# Mutations in a minibinder against an iron-sulfur cluster assembly accessory protein

The target is an iron-sulfur cluster assembly accessory protein from the Bacteroidota/Chlorobiota group.

Target sequence: MENTNQEIEITVERIPTGIEGATEADDIFISTRALEMISEIRRQNSVPEEYFLRMGVQGGGCSGFNYALGFDNEYDALNDREFFVGDLRLVIDRTSLFYLMGVTLDFVDGPQGRGFVFSNPHNLPTCGCQG

Starting binder sequence: EEEEEEEERLRRRLRFFFDFDNGRPGKFSVKVTSSYLKSLGLSEKELEEIIKMALNMAYFFAYGTSPSPEILEDLKRRSVTVRIEDNVIRIRIQ

The predicted pose of the binder on its target:
């Protein structure tokens, strides 16, 4: 009898940031499950085709920042970067791009809960906590 | 009639952002912005449609499915805080 190891792998799309000096570990990752759920949200909410997905960070300071997803159609050529992930148009502003290096967007559905999850293996704080 | 076309035009002007409190399942908030909000002067009906759209999307982001009409009404009745500042509508569900 042969012992077969089955591994469940999360399939991701890799998004090189284009930041000078960045390595593959600094890519942004989006799981195929997350892409499928984003596509579903677009369809169920009749999001117009010209809208892109905006990924970024909001807040800051001593309490930290939150990751954010949105549907947007206002592209700022000076401050935004555009990426194509399959059929998805993804837009990230320059500041957010820095904070998103190495971050994975996944969709989970298990005993811990159901929903989108951002994970950042570098765990880089943004707050200086100076006052 | 023209009401349907008007709602689509409103939809095309809105930007929806969903904040994620990592590690807190079941909580979500929505920020809705538009360059038009200050100059548009929202009617009560338009505000209701914006809130409905935001709740549907926020629920989908949180739970991976659209809310039933009964769930949507319960969310509106119990847990929605709406603040409108300049061109931003902030909707928070606890």
């Amino acid at each position: 009898m042969e012992n077969t190891n089955q591994e469940i792998e999360i399939t991701v799309e890799r998004i090189p940031t284009g930041i000078e000096g960045a390595t593959e570990a600094d890519d942004i990752f989006i799981s195929t499950r997350a892409l499928e759920m984003i596509s579903e949200i677009r369809r169920q909410n009749s999001v117009p085709e010209e809208y892109f997905l905006r990924m970024g960070v909001q807040g800051g300071g001593c309490s930290g920042f939150n990751y954010a997803l949105g549907f947007d159609n206002e592209y700022d050529a000076l401050n935004d970067r555009e990426f194509f992930v399959g059929d998805l148009r993804l837009v990230i502003d320059r500041t957010s791009l820095f904070y998103l290096m190495g971050v994975t967007l996944d969709f989970v559905d298990g005993p811990q809960g159901r929903g989108f999850v951002f994970s950042n293996p570098h765990n880089l704080p943004t707050c200086g906590c100076q006052g | 009639e023209e009401e349907e076309e008007e709602e689509e035009r409103l939809r095309r002007r809105l930007r929806f952002f969903f904040d994620f409190d990592n590690g807190r399942p079941g909580k979500f908030s929505v920020k809705v912005t538009s360059s038009y909000l200050k100059s548009l002067g929202l009617s009560e009906k338009e505000l209701e449609e914006i809130i409905k759209m935001a709740l549907n999307m926020a629920y989908f982001f949180a739970y991976g499915t659209s809310p039933s009409p009964e769930i949507l009404e319960d969310l509106k009745r119990r847990s929605v805080t709406v603040r409108i500042e300049d061109n931003v509508i902030r909707i928070r569900i606890q």

All structures and outcomes here are computed predictions, unsupported by any measurement of affinity.

## 1. F61K

F61K ranks worse than the starting binder, the initial reference. In the binder's second helix, F61 rests against target I41, L69, F71 and F116. Lysine probably brings an uncompensated charge into this hydrophobic pocket, although the mutant cannot be placed reliably.

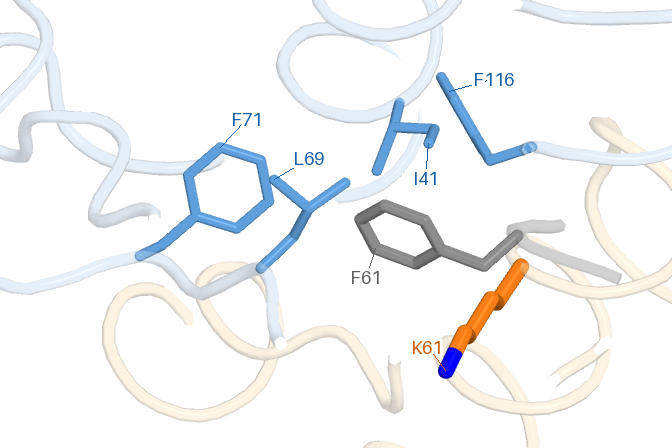
F61K overlaid on the reference pose near target I41, L69, F71 and F116, with the old side chain gray, the new one orange and target residues blue. Throughout, dashed lines are the polar contacts of just the one model drawn; the text goes by what most predictions agree on, which may be fewer bonds.

## 2. R15Y/F17Q/F20I

The calculation disfavors R15Y/F17Q/F20I and yields no dependable complex. In the reference's first strand, R15 forms salt bridges with target D72 and E74, F17 contacts target R54, and F20 meets target L69, F116 and F118. Losing the salt bridges may matter, but the three effects cannot be separated.

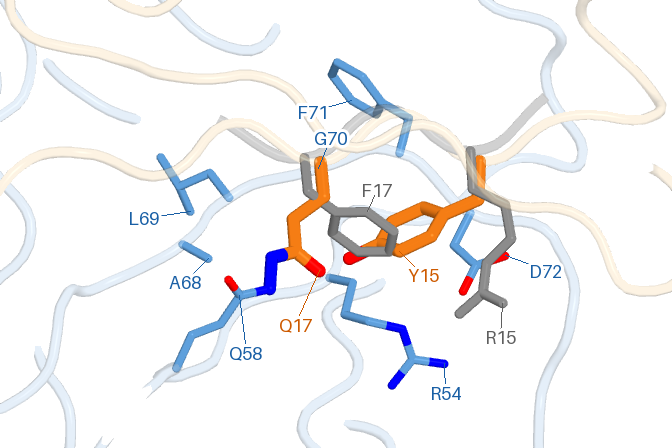
R15Y and F17Q with target R54, Q58, A68–F71 and D72.

## 3. F18Y/D19F/N22G

F18Y/D19F/N22G comes out behind, with an uncertain binding mode. In the reference, binder F18 pairs its backbone with target L69, neighboring D19 only grazes the target, and loop residue N22 makes no lasting contact. These contacts do not explain the decline.

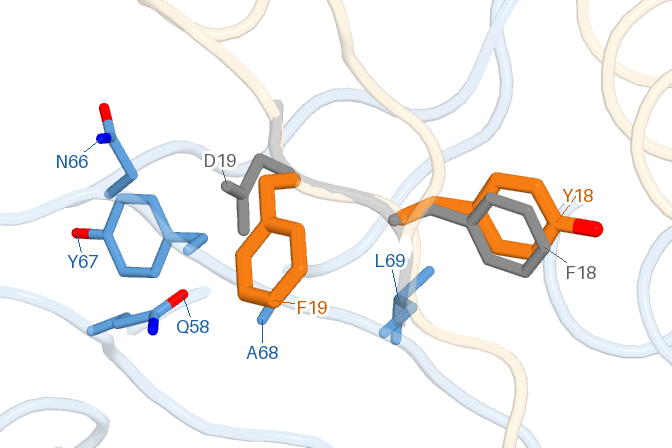
F18Y and D19F with target Q58 and N66–L69.

## 4. F17Y/V30A/S35D

F17Y/V30A/S35D ranks about level with the reference and is not retained. Binder Y17 exchanges phenylalanine's contact with target R54 for contact with G70 and a hydrogen bond to D72, while remaining aromatic. Neither binder A30 nor D35 engages the target steadily.

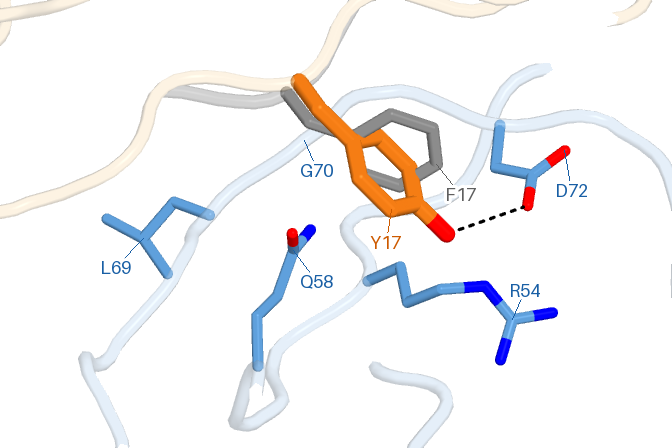
F17Y with target R54, Q58, L69, G70 and D72.

## 5. E8R/R11M

E8R/R11M ranks far better and becomes the reference. In the binder's first helix, R11 had hydrogen-bonded to the backbone of target N45. M11 instead lies against target V47 and P48, keeping the backbone hydrogen bond to target Y51, while binder R8 now brushes target S46. Methionine plausibly suits this nonpolar stretch of loop, though neither mutation is tested alone.

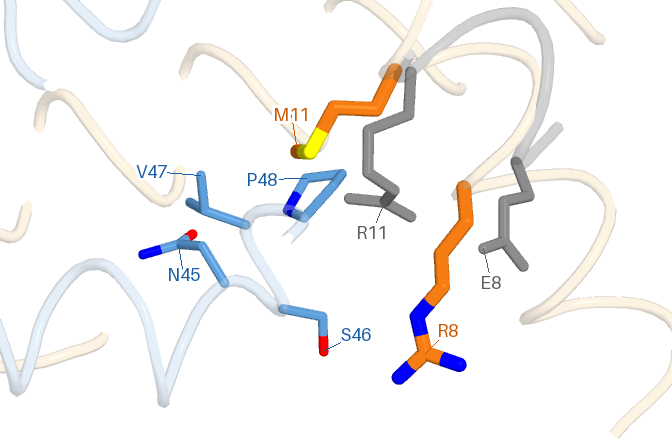
E8R and R11M with target N45, S46, V47 and P48.

## 6. R15N/F61H/Y63F

R15N/F61H/Y63F falls far behind in the prediction, and its placement is unreliable. Asparagine cannot reproduce binder R15's salt bridges to target D72 and E74, and histidine is smaller and more polar than the pocket-filling F61. Either could be costly, as could altering binder Y63, whose backbone bonds to target R114.

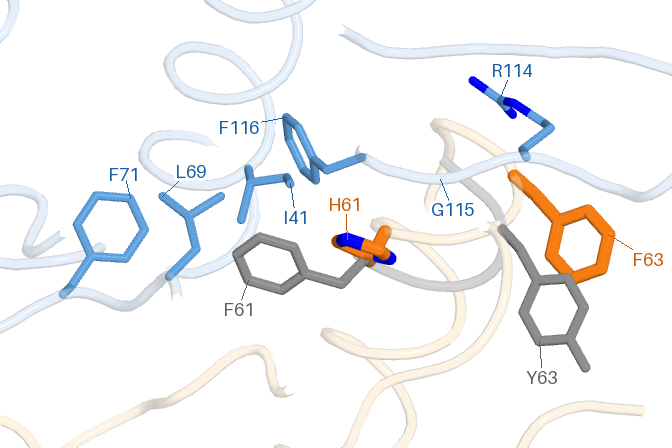
F61H and Y63F with target I41, L69, F71 and R114–F116.

## 7. F16W/D19Y/S66N

The calculation favors F16W/D19Y/S66N, making it the new reference. Binder W16 preserves backbone pairing with target F71. Where aspartate made only glancing contact, binder Y19 lies against target Q58 and A68 and hydrogen-bonds to Q58. In the loop after the second helix, binder S66 had bonded to target Q44; asparagine bonds to both Q44 and N45. Added surface at position 19 and polar bonding at 66 may both contribute.

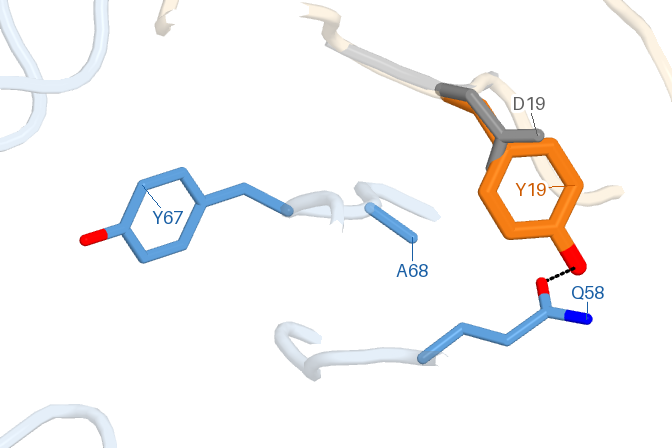
D19Y with target Q58, Y67 and A68.

## 8. Y63F/N66A

Y63F/N66A ranks worse. Binder A66 loses the hydrogen bonds to target Q44 and N45, and F63 loses the backbone bond to target R114. That bond does not use tyrosine's hydroxyl, so its loss suggests a local shift. The result is consistent with a preference for a polar residue at binder position 66, without isolating it.

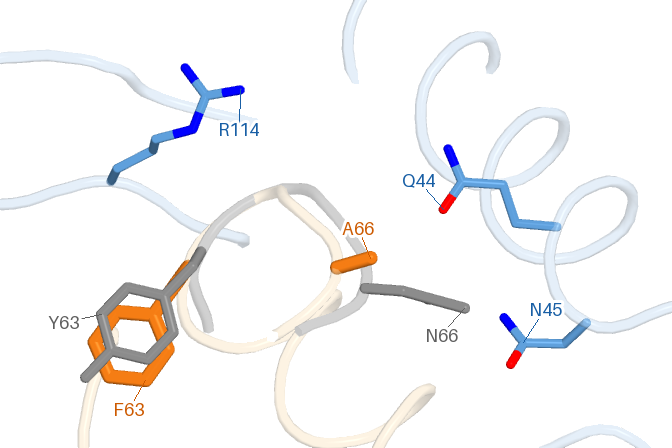
Y63F and N66A with target Q44, N45 and R114.

## 9. D21N/S35N/F61D

D21N/S35N/F61D is strongly disfavored, leaving no trustworthy model of the complex. Binder D21 and S35 are peripheral, only skimming target N66 and E74, respectively. The likelier cause is F61D, which would put a short, charged side chain in the hydrophobic pocket.

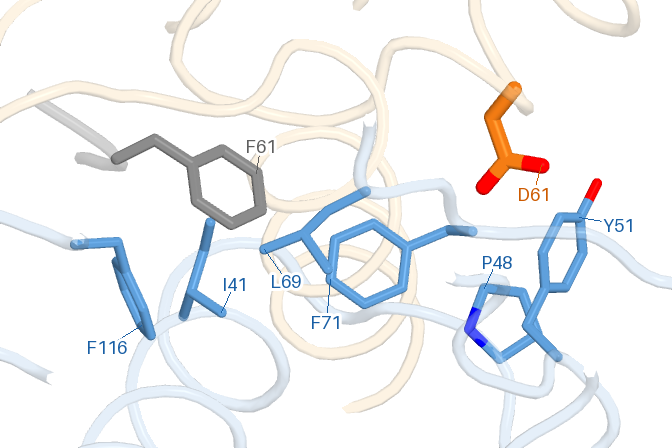
F61D overlaid on the reference pose near target I41, P48, Y51, L69, F71 and F116.

## 10. F20P

F20P leaves the ranking essentially unchanged and is not adopted. Proline, which has no backbone NH, loses the pairing with target Y67, along with the ring's contacts to Y67, L69, F116 and F118. Binder F18 gains contact with target L69 and may partly compensate, but such tolerance is hard to explain from the contacts.

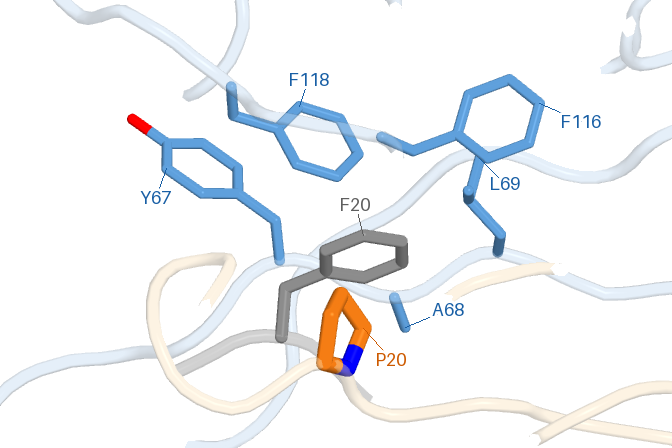
F20P with target Y67, A68, L69, F116 and F118.

## 11. M11L/F17I/A62D

M11L/F17I/A62D ranks far worse. Binder L11 loses methionine's contacts with target V47 and P48 and the backbone bond to Y51. Binder I17 and D62 touch the target only lightly, like their predecessors. Elsewhere, binder R12 loses its salt bridge to target E50, and F61 its contact with target F71. Branched leucine may fit the loop poorly, though the other mutations could share responsibility.

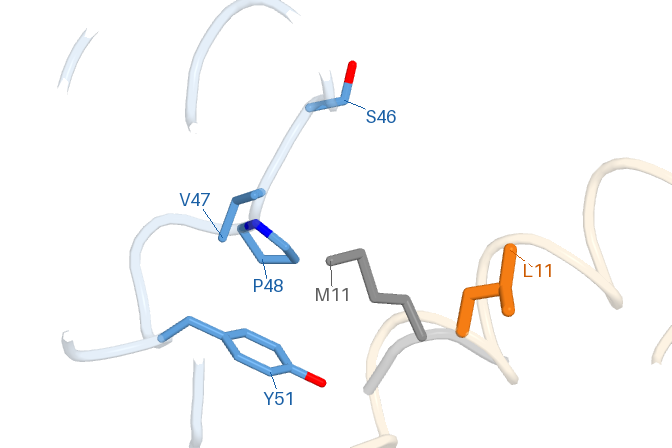
M11L with target S46, V47, P48 and Y51.

## 12. F61L

On its own, F61L comes out far behind. Leucine still reaches target I41 and F116, but loses L69, F71 and the backbone bond to F116. Binder Y19 and Y63 also lose hydrogen bonds, to target Q58 and R114, respectively. Hydrophobicity alone thus appears insufficient: the pocket seems to need a large, flat, nonpolar ring.

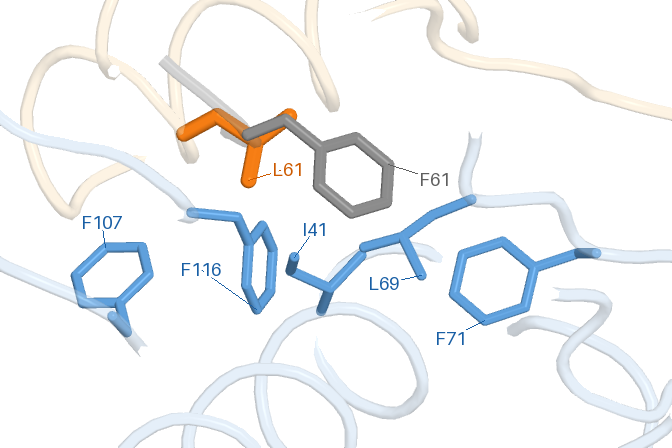
F61L with target I41, L69, F71, F107 and F116.

## 13. E4S

E4S comes out ahead and is carried forward as the reference. Near the start of the binder's first helix, E4 had no steady contact, and serine merely grazes target S46. The contacts do not account for the gain, which comes even as binder Y19 loses its hydrogen bond to target Q58.

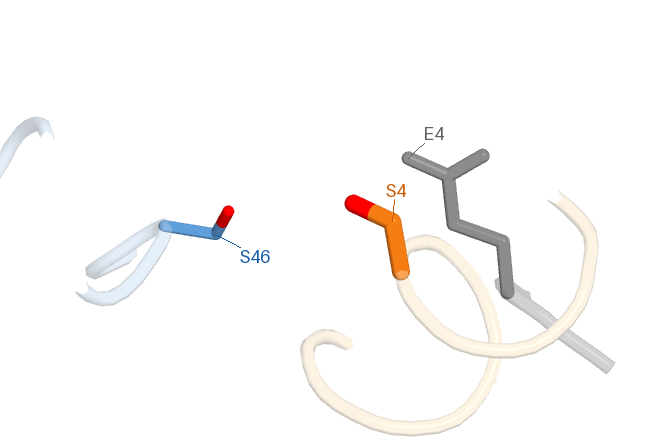
E4S near target S46, with the previous binder overlaid on the new pose.

## 14. N56S

The prediction is largely indifferent to N56S, so the reference stands. At this position in the binder's second helix, both small polar residues only brush target N45, which probably explains the tolerance.

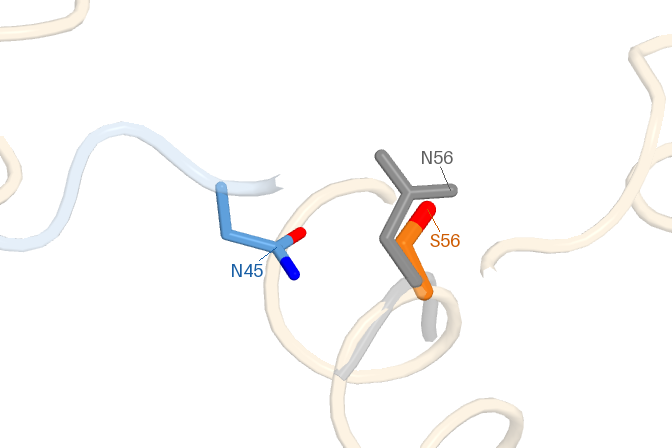
N56S with target N45.

## 15. F17K/N56S

F17K/N56S ranks far worse. Because N56S alone is neutral, F17K is the probable cause. Binder F17 lightly touches target R54, L69, G70 and D72, whereas lysine touches only L69 and G70. Binder F20 and F60 also lose contact with target Y67 and F116, respectively. Repulsion from target R54 is possible, but designs with glutamine or isoleucine here also fall behind, so losing the ring may be the common factor.

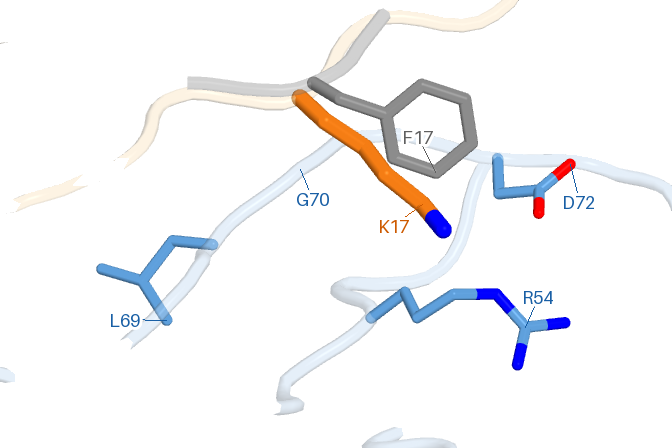
F17K with target R54, L69, G70 and D72.

## 16. Y19M/D21I

The calculation strongly disfavors Y19M/D21I. Binder M19 keeps tyrosine's contacts with target Q58 and A68, and I21, like aspartate, only skims target N66. Elsewhere, binder R12, F20 and F60 lose interactions with target N73, Y67 and F116, respectively. This suggests a wider shift, which the local contacts leave unexplained.

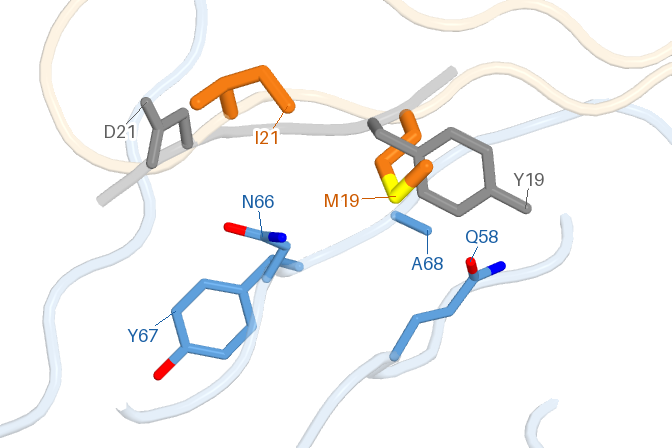
Y19M and D21I with target Q58, N66, Y67 and A68.

## What the predictions favor

Design 13 is the best overall. It carries E4S/E8R/R11M/F16W/D19Y/S66N, ranks far better than the starting binder and has a confidently predicted interface.

Final binder sequence: EEESEEERRLMRRLRWFFYFDNGRPGKFSVKVTSSYLKSLGLSEKELEEIIKMALNMAYFFAYGTNPSPEILEDLKRRSVTVRIEDNVIRIRIQ

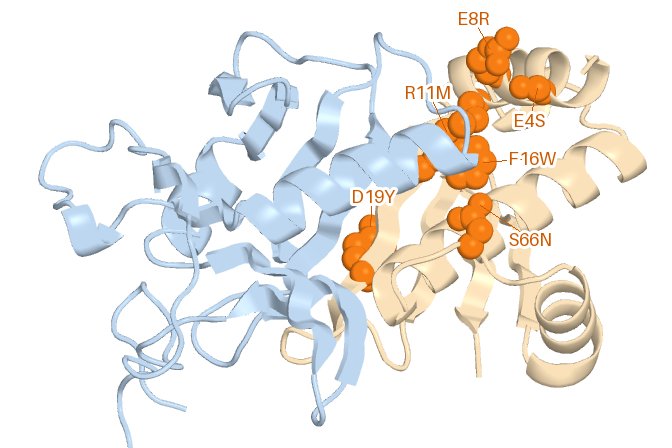
The final complex, with the target pale blue, the binder pale orange and side chains that differ from the start as orange spheres.

The clearest preference is for phenylalanine at binder position 61, in the pocket formed by target I41, L69, F71 and F116. Binder M57 and F60 extend this nonpolar surface, though neither is varied. Binder W16, F18 and F20 pair with the backbone of target F71, L69 and Y67; proline is nevertheless tolerated at 20.

Around this core, the predictions favor binder M11 against target V47 and P48, Y19 over target Q58 and A68, and a hydrogen-bonding asparagine at 66 beside target Q44 and N45, although each arrives with other mutations. They also favor an aromatic ring at binder position 17 and, for unclear reasons, serine over glutamate at 4. The best design keeps salt bridges from binder R12 to target E50 and from R15 to target D72 and E74.

The predictions argue against smaller, polar or charged residues at binder position 61 and against lysine at 17. With less certainty, they also discourage replacing binder M11, R15, Y19, Y63 or N66.